Engineer: An aspartate in a target loop sits cradled by this antibody's CDR-H2. The target is a DUF3343 domain-containing protein from Proteinivorax.

Target sequence: MKKKLLITFPTTYDSIKAEEVLKQHDVSLRVRPVPREISSDCGLAIQCELDIEEQALRFLKENEVEVEGIHYI

Starting Fv: VH: EVQLVESGGVVVQPGGSLRLSCAASGFTFSDHFMSWVRQAPGKGLEWVSLISRKGYYTYYADSVKGRFTISRDNSKNSLYLQMSSLRAEDTALYYCASNRNDTFGNQPHGMDVWGKGTTVTVSS VL: DIQMTQSPSSLSASVGDRVTITCQASQVIDDDLNWYQQKPGKAPKLLIYDATNLHTGVPSRFSGSGSGTDFTFTISSLQPEDIATYYCQQADDYPWTFGPGTKVDIK

Modelled complex:
Amino acid sequence: MKKKLLITFPTTYDSIKAEEVLKQHDVSLRVRPVPREISSDCGLAIQCELDIEEQALRFLKENEVEVEGIHYI
Amino acid sequence: EVQLVESGGVVVQPGGSLRLSCAASGFTFSDHFMSWVRQAPGKGLEWVSLISRKGYYTYYADSVKGRFTISRDNSKNSLYLQMSSLRAEDTALYYCASNRNDTFGNQPHGMDVWGKGTTVTVSS
Amino acid sequence: DIQMTQSPSSLSASVGDRVTITCQASQVIDDDLNWYQQKPGKAPKLLIYDATNLHTGVPSRFSGSGSGTDFTFTISSLQPEDIATYYCQQADDYPWTFGPGTKVDIK
Repeated sequence: MKKKLLITFPTTYDSIKAEEVLKQHDVSLRVRPVPREISSDCGLAIQCELDIEEQALRFLKENEVEVEGIHYI
Repeated sequence: EVQLVESGGVVVQPGGSLRLSCAASGFTFSDHFMSWVRQAPGKGLEWVSLISRKGYYTYYADSVKGRFTISRDNSKNSLYLQMSSLRAEDTALYYCASNRNDTFGNQPHGMDVWGKGTTVTVSS
Repeated sequence: DIQMTQSPSSLSASVGDRVTITCQASQVIDDDLNWYQQKPGKAPKLLIYDATNLHTGVPSRFSGSGSGTDFTFTISSLQPEDIATYYCQQADDYPWTFGPGTKVDIK
């Protein structure tokens, strides 16, 4: 079963901003390369707990961080 | 230097309540996830609970869910464990521990600083 | 919940011996596995974090290896001060869980 939320971003700038925003909201996260099975582009993704998906996306939207995709791993 | 000091452990009757405290010093408390770990007499270690740096997220062992509440006050460098509906099997030495963070402080790793523990005995 | 097992439950070895302890998780936990030492009457001490990383100040005779479900902790040359119980602990999924411990004694 899927255990973690993975958020991808259009640019590295967006991923860095997302990390800052989520850390400010006390979200536990790991920054990792986007898995090859999701995208062949070089990029960074944010991995976090499944149960905080709604909150995390809300925090990103409120701070005008653009999200590219949402994956479950 | 770096120190965690637990307090509040006493003998208490089954069904009773108790609040444990942990005072931190010698490091930036608010930068760390914090844990409680317990050890029953002659037994192994059991992780009890973890709290995020600002206290917004908490996690519990199944054996204590709904009965124990972890909290923190970063202005006082203090961690707490509110225990209620205590049972004989909650008898243990309770340790306060700080979690090692990754390079960016984004998630907890192993518990690298431990207190000496405070003893809770649940007995009629 | 992720169950952790350890083998052996206890062992005795001579000073200078190589000691190996294994730990197995009931499901894949990647490298989210820590090792602790607990001497009688003392708080646990972190030795190895994330399966292979030696914690600051820990002697180099201690090491860890493995990933996924099977992990190994090694003392390359057992010393008298290594008498302790050793625990593995997974930090991949809540609730975090410890193995049952391995008691290490000197012959």

Analyst: That is target D26, numbering each chain sequentially. All structures and outcomes here are a model's predictions, unverified by measurement. VH S52 and the backbone of VH 53 to 56 hydrogen-bond to D26. CDR-H3 lies along target L29, while VL D32 and D92 form salt bridges with target R30 and K3.

Engineer: VH Y56 rests on target H25 and D26, and VH Y57 on D26, V27 and I52, with a hydrogen bond to Q55. What are Y56F and Y57N likely to do to binding?

Analyst: Likely diminish it. The model cannot place this variant reliably. Asparagine may be too small and polar to cover target V27 and I52.

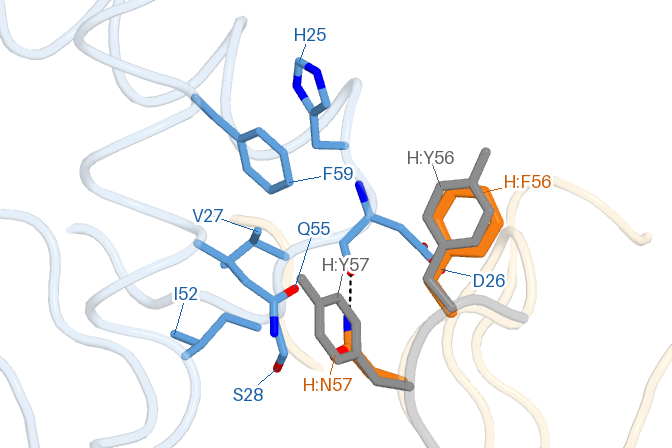
VH Y56F and Y57N near target H25, D26, V27 and I52, with old side chains gray, new ones orange and target residues blue. These views use one predicted model apiece and draw its polar contacts as dashes; a bond that most other predictions lack is treated as absent in the text.

Engineer: The next trial has VH F33L and Y57F with VL Y94R. F33 lies against target S28, and Y94 grazes target E49. Is it at least as good as the parent sequence, our best so far?

Analyst: Yes, it roughly matches in predicted binding, though the parent sequence stays. VH F57 keeps the packing without the hydrogen bond, suggesting the ring matters more than the hydroxyl. VL R94 gains a salt bridge to target E49, perhaps offsetting VH L33's fainter contact.

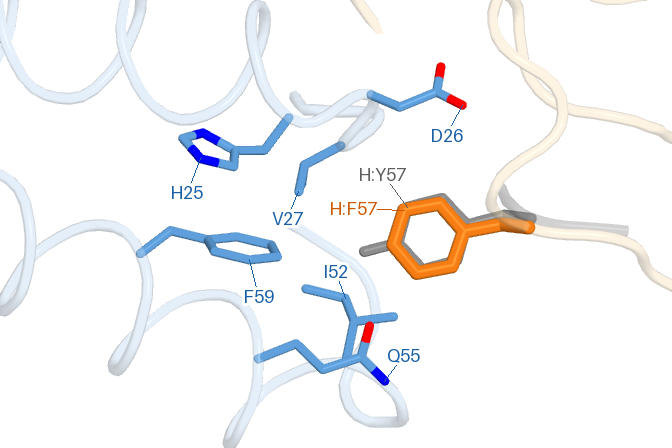
VH Y57F beside target D26, V27, I52 and Q55.

Engineer: VH Q107 leans on target R30, and VL A91 has no consistent contact. Can VH Q107R with VL A91N out-bind the parent sequence?

Analyst: Yes, it is predicted to, and both carry forward. VH R107 still lies against R30 despite their like charges, VL N91 finds no partner, and VH Y57 loses its hydrogen bond. These contacts don't explain the gain.

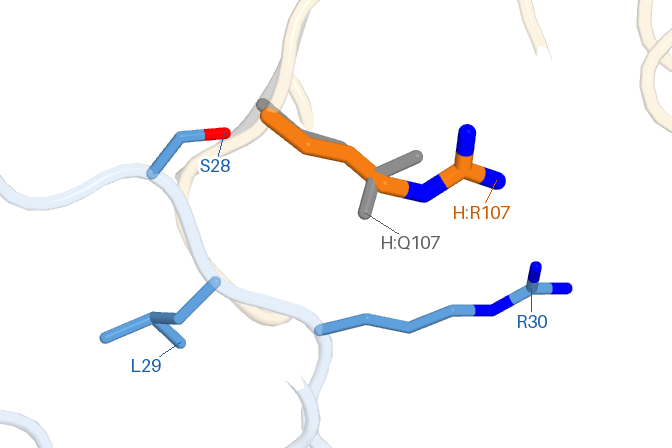
VH Q107R beside target S28, L29 and R30.

Engineer: Does the antibody bind better with VH R107I, at that same contact, and VL V28N, where the backbone bonds to target K3?

Analyst: No, the prediction is far worse, with no dependable binding geometry. Branched isoleucine may lack the reach of glutamine or arginine, but either swap could be responsible.

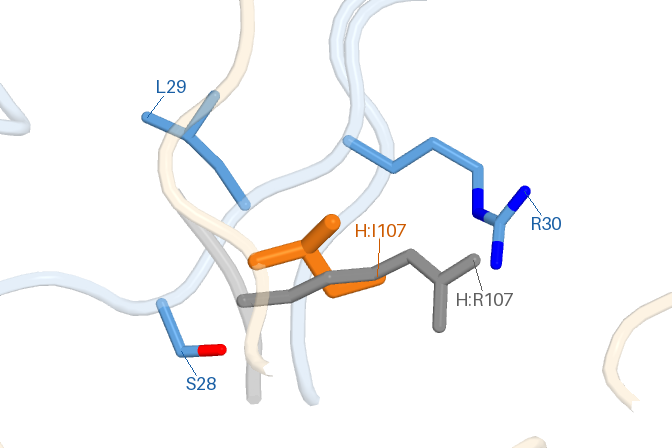
VH R107I beside target S28, L29 and R30.

Engineer: VH Y57 covers target V27 and I52, and the VH G105 backbone bonds to target K23. Do Y57P and G105A compromise recognition?

Analyst: Yes, predicted recognition suffers severely, and the complex becomes uncertain. Proline removes the aromatic ring and restricts the backbone, while alanine may hinder a turn that glycine allows.

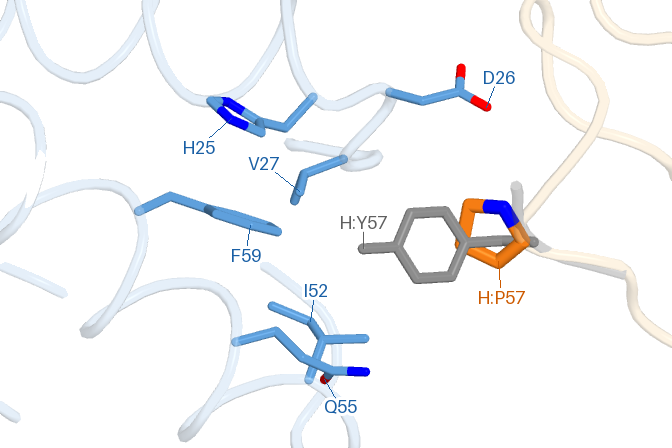
VH Y57P, laid onto the earlier design's pose, near target D26, V27 and I52.

Engineer: VH F33 meets target S28, and the VH R53 backbone bonds to target D26. What are F33L and R53A likely to do to binding?

Analyst: Likely diminish it greatly. VH A53 keeps the backbone bond, but L33 slips off S28, and VH N106 loses its backbone pairing with target L29. Since F33L was tolerated in other company, losing the arginine may contribute.

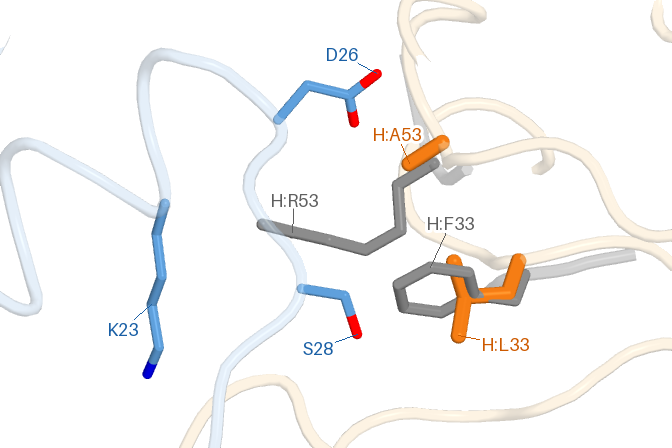
VH R53A and F33L near target K23, D26 and S28.

Engineer: Take VH D102G and N106S with VL Y94F. D102 has no regular partner, N106 touches target K23 and V27 through L29, and Y94 rests on target E49. Does this at least equal the parent sequence?

Analyst: No, it is predicted to fall far short. VH S106 only brushes L29, VH G102 stays unengaged, and VL F94 still meets E49. VL V28 also loses its bond to target K3. The lost hydrogen bonds may be the cost, but no swap is isolated.

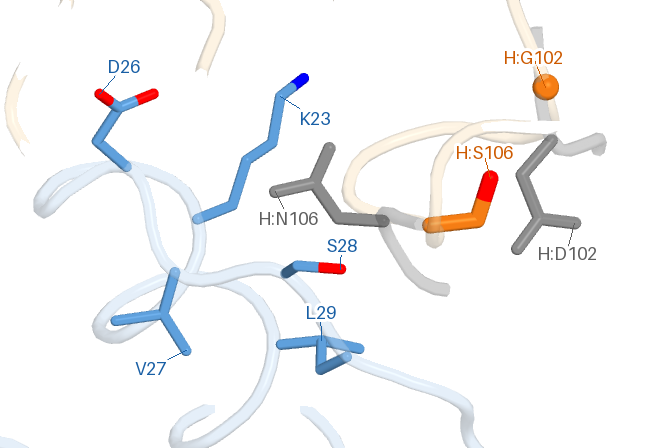
VH N106S and D102G with target K23, V27, S28 and L29.

Engineer: VH S52 bonds to target D26, VH G105 to K23, and VL D32 pairs with R30. Can VH S52H and G105Y with VL D32Q out-bind the parent sequence?

Analyst: No, modelled binding is much weaker, with no trustworthy placement. Bulky rings could crowd both VH loops, and glutamine cannot form a salt bridge.

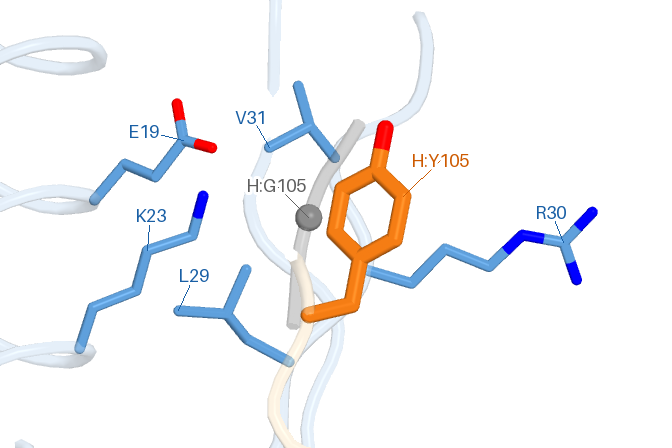
VH G105Y near target E19, K23, L29 and R30.

Engineer: VH Y56 touches target H25 and D26, while VH T103 and F104 make no lasting contact. Is binding better with Y56Q, T103D and F104L?

Analyst: Yes, predicted binding improves, and this becomes the parent sequence. VH Q56 gives up H25 but holds D26. The VH L104 backbone bonds to target K23, VH R53 settles against K23, and VL D30 pairs with target R30. The loops may be seating more closely.

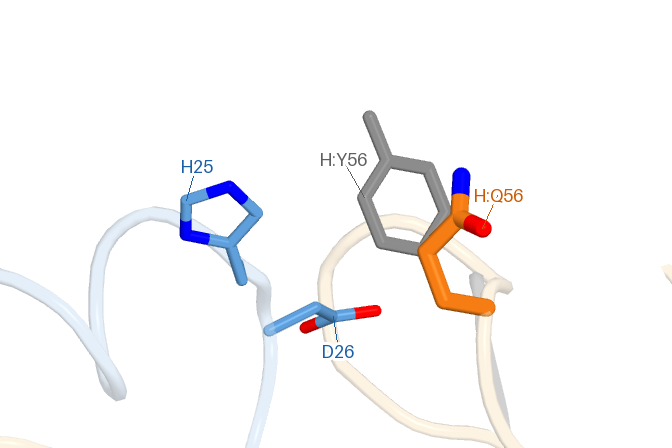
VH Y56Q beside target H25 and D26.

Engineer: VH S52 and K54 bond to target D26, K54 also to the Q24 backbone, and VL D32 pairs with target R30. Do VH S52K and K54N with VL D32W compromise recognition?

Analyst: Yes, badly, according to the model, which finds no convincing arrangement. Lysine probably needs more room than serine leaves, despite complementing D26's charge, and tryptophan forfeits the salt bridge.

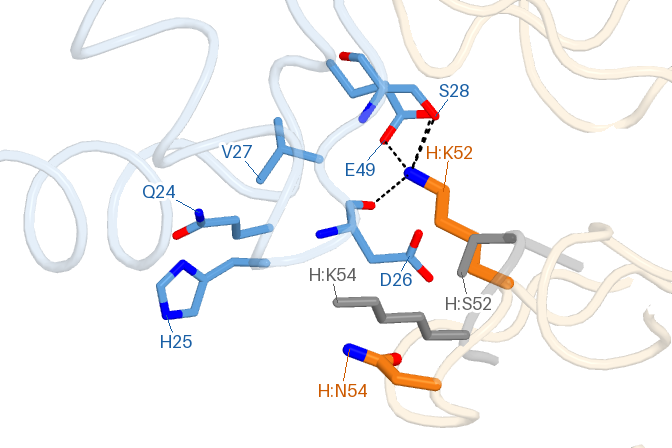
VH S52K and K54N near target Q24, H25 and D26.

Engineer: VL D93 touches target K3 and pairs with K4, close to E49's like charge. What is VL D93N likely to do alongside VH S52N, at the D26 contact?

Analyst: Likely weaken binding sharply. VL N93 keeps K3 but loses the salt bridge. VH N52 still bonds to D26, VH R53 pairs with it, and VH Y59 reaches target D51, yet VH G55 releases D26 and VH F33 leaves target S28. Even a modestly larger residue may distort the cradle.

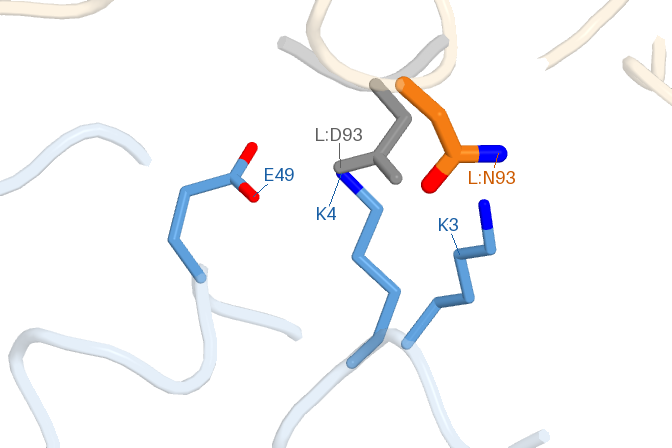
VL D93N near target K3, K4 and E49.

Engineer: Consider VH N99H and N106S with VL Q27E. N99 has no stable contact, N106 now bonds to target E19 and L29, and Q27 skims target K3. Is this at least as good as the parent sequence?

Analyst: Yes, it is predicted to surpass it, so all three stay. VL E27 forms a salt bridge with K3, a plausible benefit, while VH H99 remains unengaged. VH S106 drops E19 but touches target K23 and this time keeps the L29 backbone pairing, so serine's effect seems to depend on its surroundings.

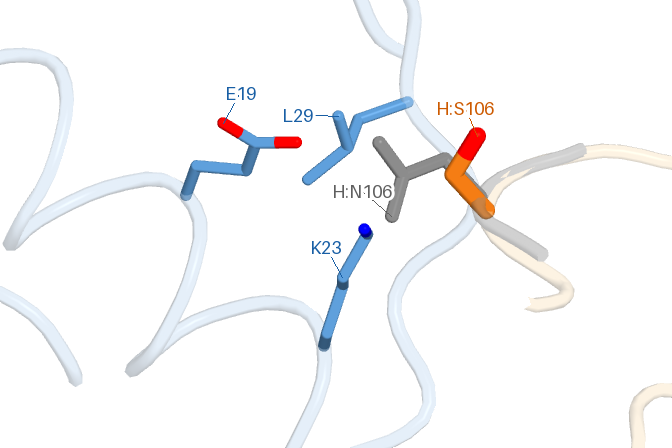
VH N106S beside target E19, K23 and L29.

Engineer: VH S106Y and VL E27Q alter those same contacts, and VH H109K changes a residue with no steady partner. Together, can they out-bind the parent sequence?

Analyst: No, computed binding falls far short. VH Y106 keeps the backbone pairing and adds a bond to target E19, but VL Q27 loses K3. That missing salt bridge may matter, as may added positive charge facing a lysine-rich site.

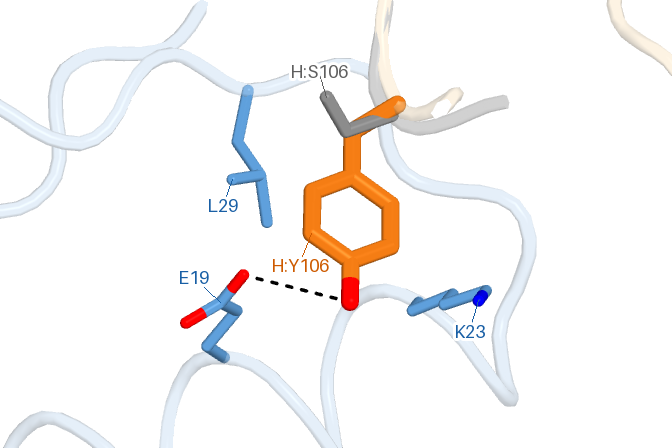
VH S106Y beside target E19, K23 and L29.

Engineer: VH S106 and R107 lie on target L29, R107 also on R30, and VL E27 pairs with target K3. Is binding better with the reversions VH S106N, VH R107Q and VL E27Q?

Analyst: No, it is expected to be far worse. VH N106 and Q107 gain hydrogen bonds to target E19 and R30, but Q107 leaves L29 and VL Q27 hardly reaches K3. Losing that salt bridge is again a suspect, though never tested alone.

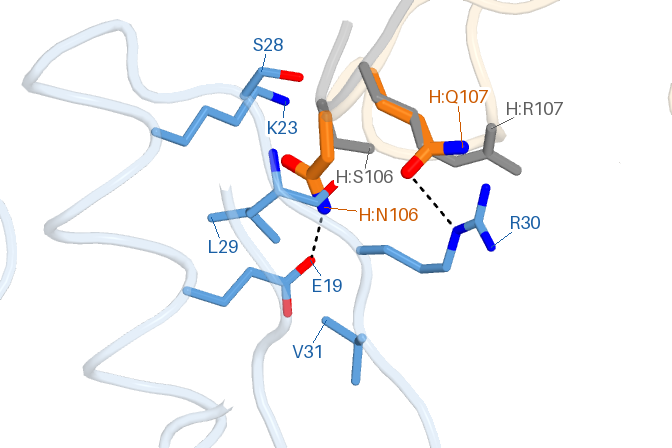
VH S106N and R107Q near target E19, L29 and R30.

Engineer: VH Q56 holds target D26, and VL D93, no longer paired with target K4, sits near acidic E49. Do VH Q56H and VL D93F compromise recognition?

Analyst: No, predicted recognition improves, and both are kept. VH H56 adds a side-chain hydrogen bond to D26. VL F93 lies across target K2, K3 and K4, and VL D92 pairs with K4. The ring plausibly suits the lysines' hydrocarbon stems while removing repulsion from E49, though either swap could account for the gain.

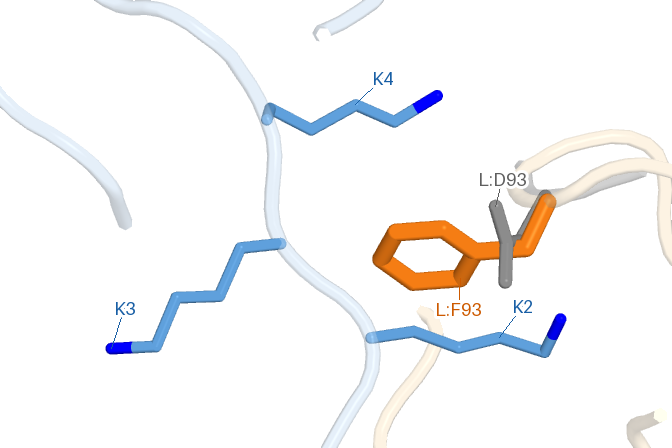
VL D93F beside target K2, K3 and K4.

Engineer: Which design comes out best overall?

Analyst: That one, with far better predicted binding than the start. It carries VH Y56H, N99H, T103D, F104L, N106S and Q107R, plus VL Q27E, A91N and D93F.

Final Fv: VH: EVQLVESGGVVVQPGGSLRLSCAASGFTFSDHFMSWVRQAPGKGLEWVSLISRKGHYTYYADSVKGRFTISRDNSKNSLYLQMSSLRAEDTALYYCASHRNDDLGSRPHGMDVWGKGTTVTVSS VL: DIQMTQSPSSLSASVGDRVTITCQASEVIDDDLNWYQQKPGKAPKLLIYDATNLHTGVPSRFSGSGSGTDFTFTISSLQPEDIATYYCQQNDFYPWTFGPGTKVDIK

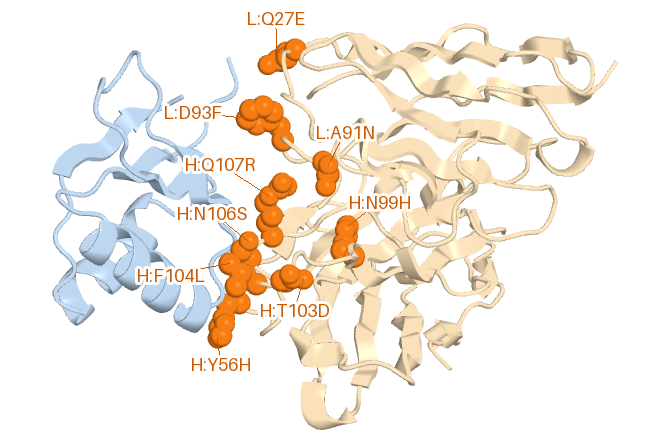
The final complex, with the target pale blue, the binder pale orange and side chains that differ from the start as orange spheres.

Engineer: What does this target want from a binder?

Analyst: The predictions favor a backbone cradle around target D26, with small serine at VH 52 and hydrogen-bonding histidine at VH 56. They favor aromatic rings at VH 57, over target V27 and I52, and at VH 33, against S28. VH 106 does best keeping its backbone paired with target L29, beside a long arginine at VH 107. The target's basic residues suit acids at VL 27, 32 and 92, and a ring at VL 93.

The predictions disfavor enlarging VH S52 or G105, removing the aromatic ring at VH 57, and neutralizing VL E27 or D32. Because the swaps came in groups, each preference remains an inference.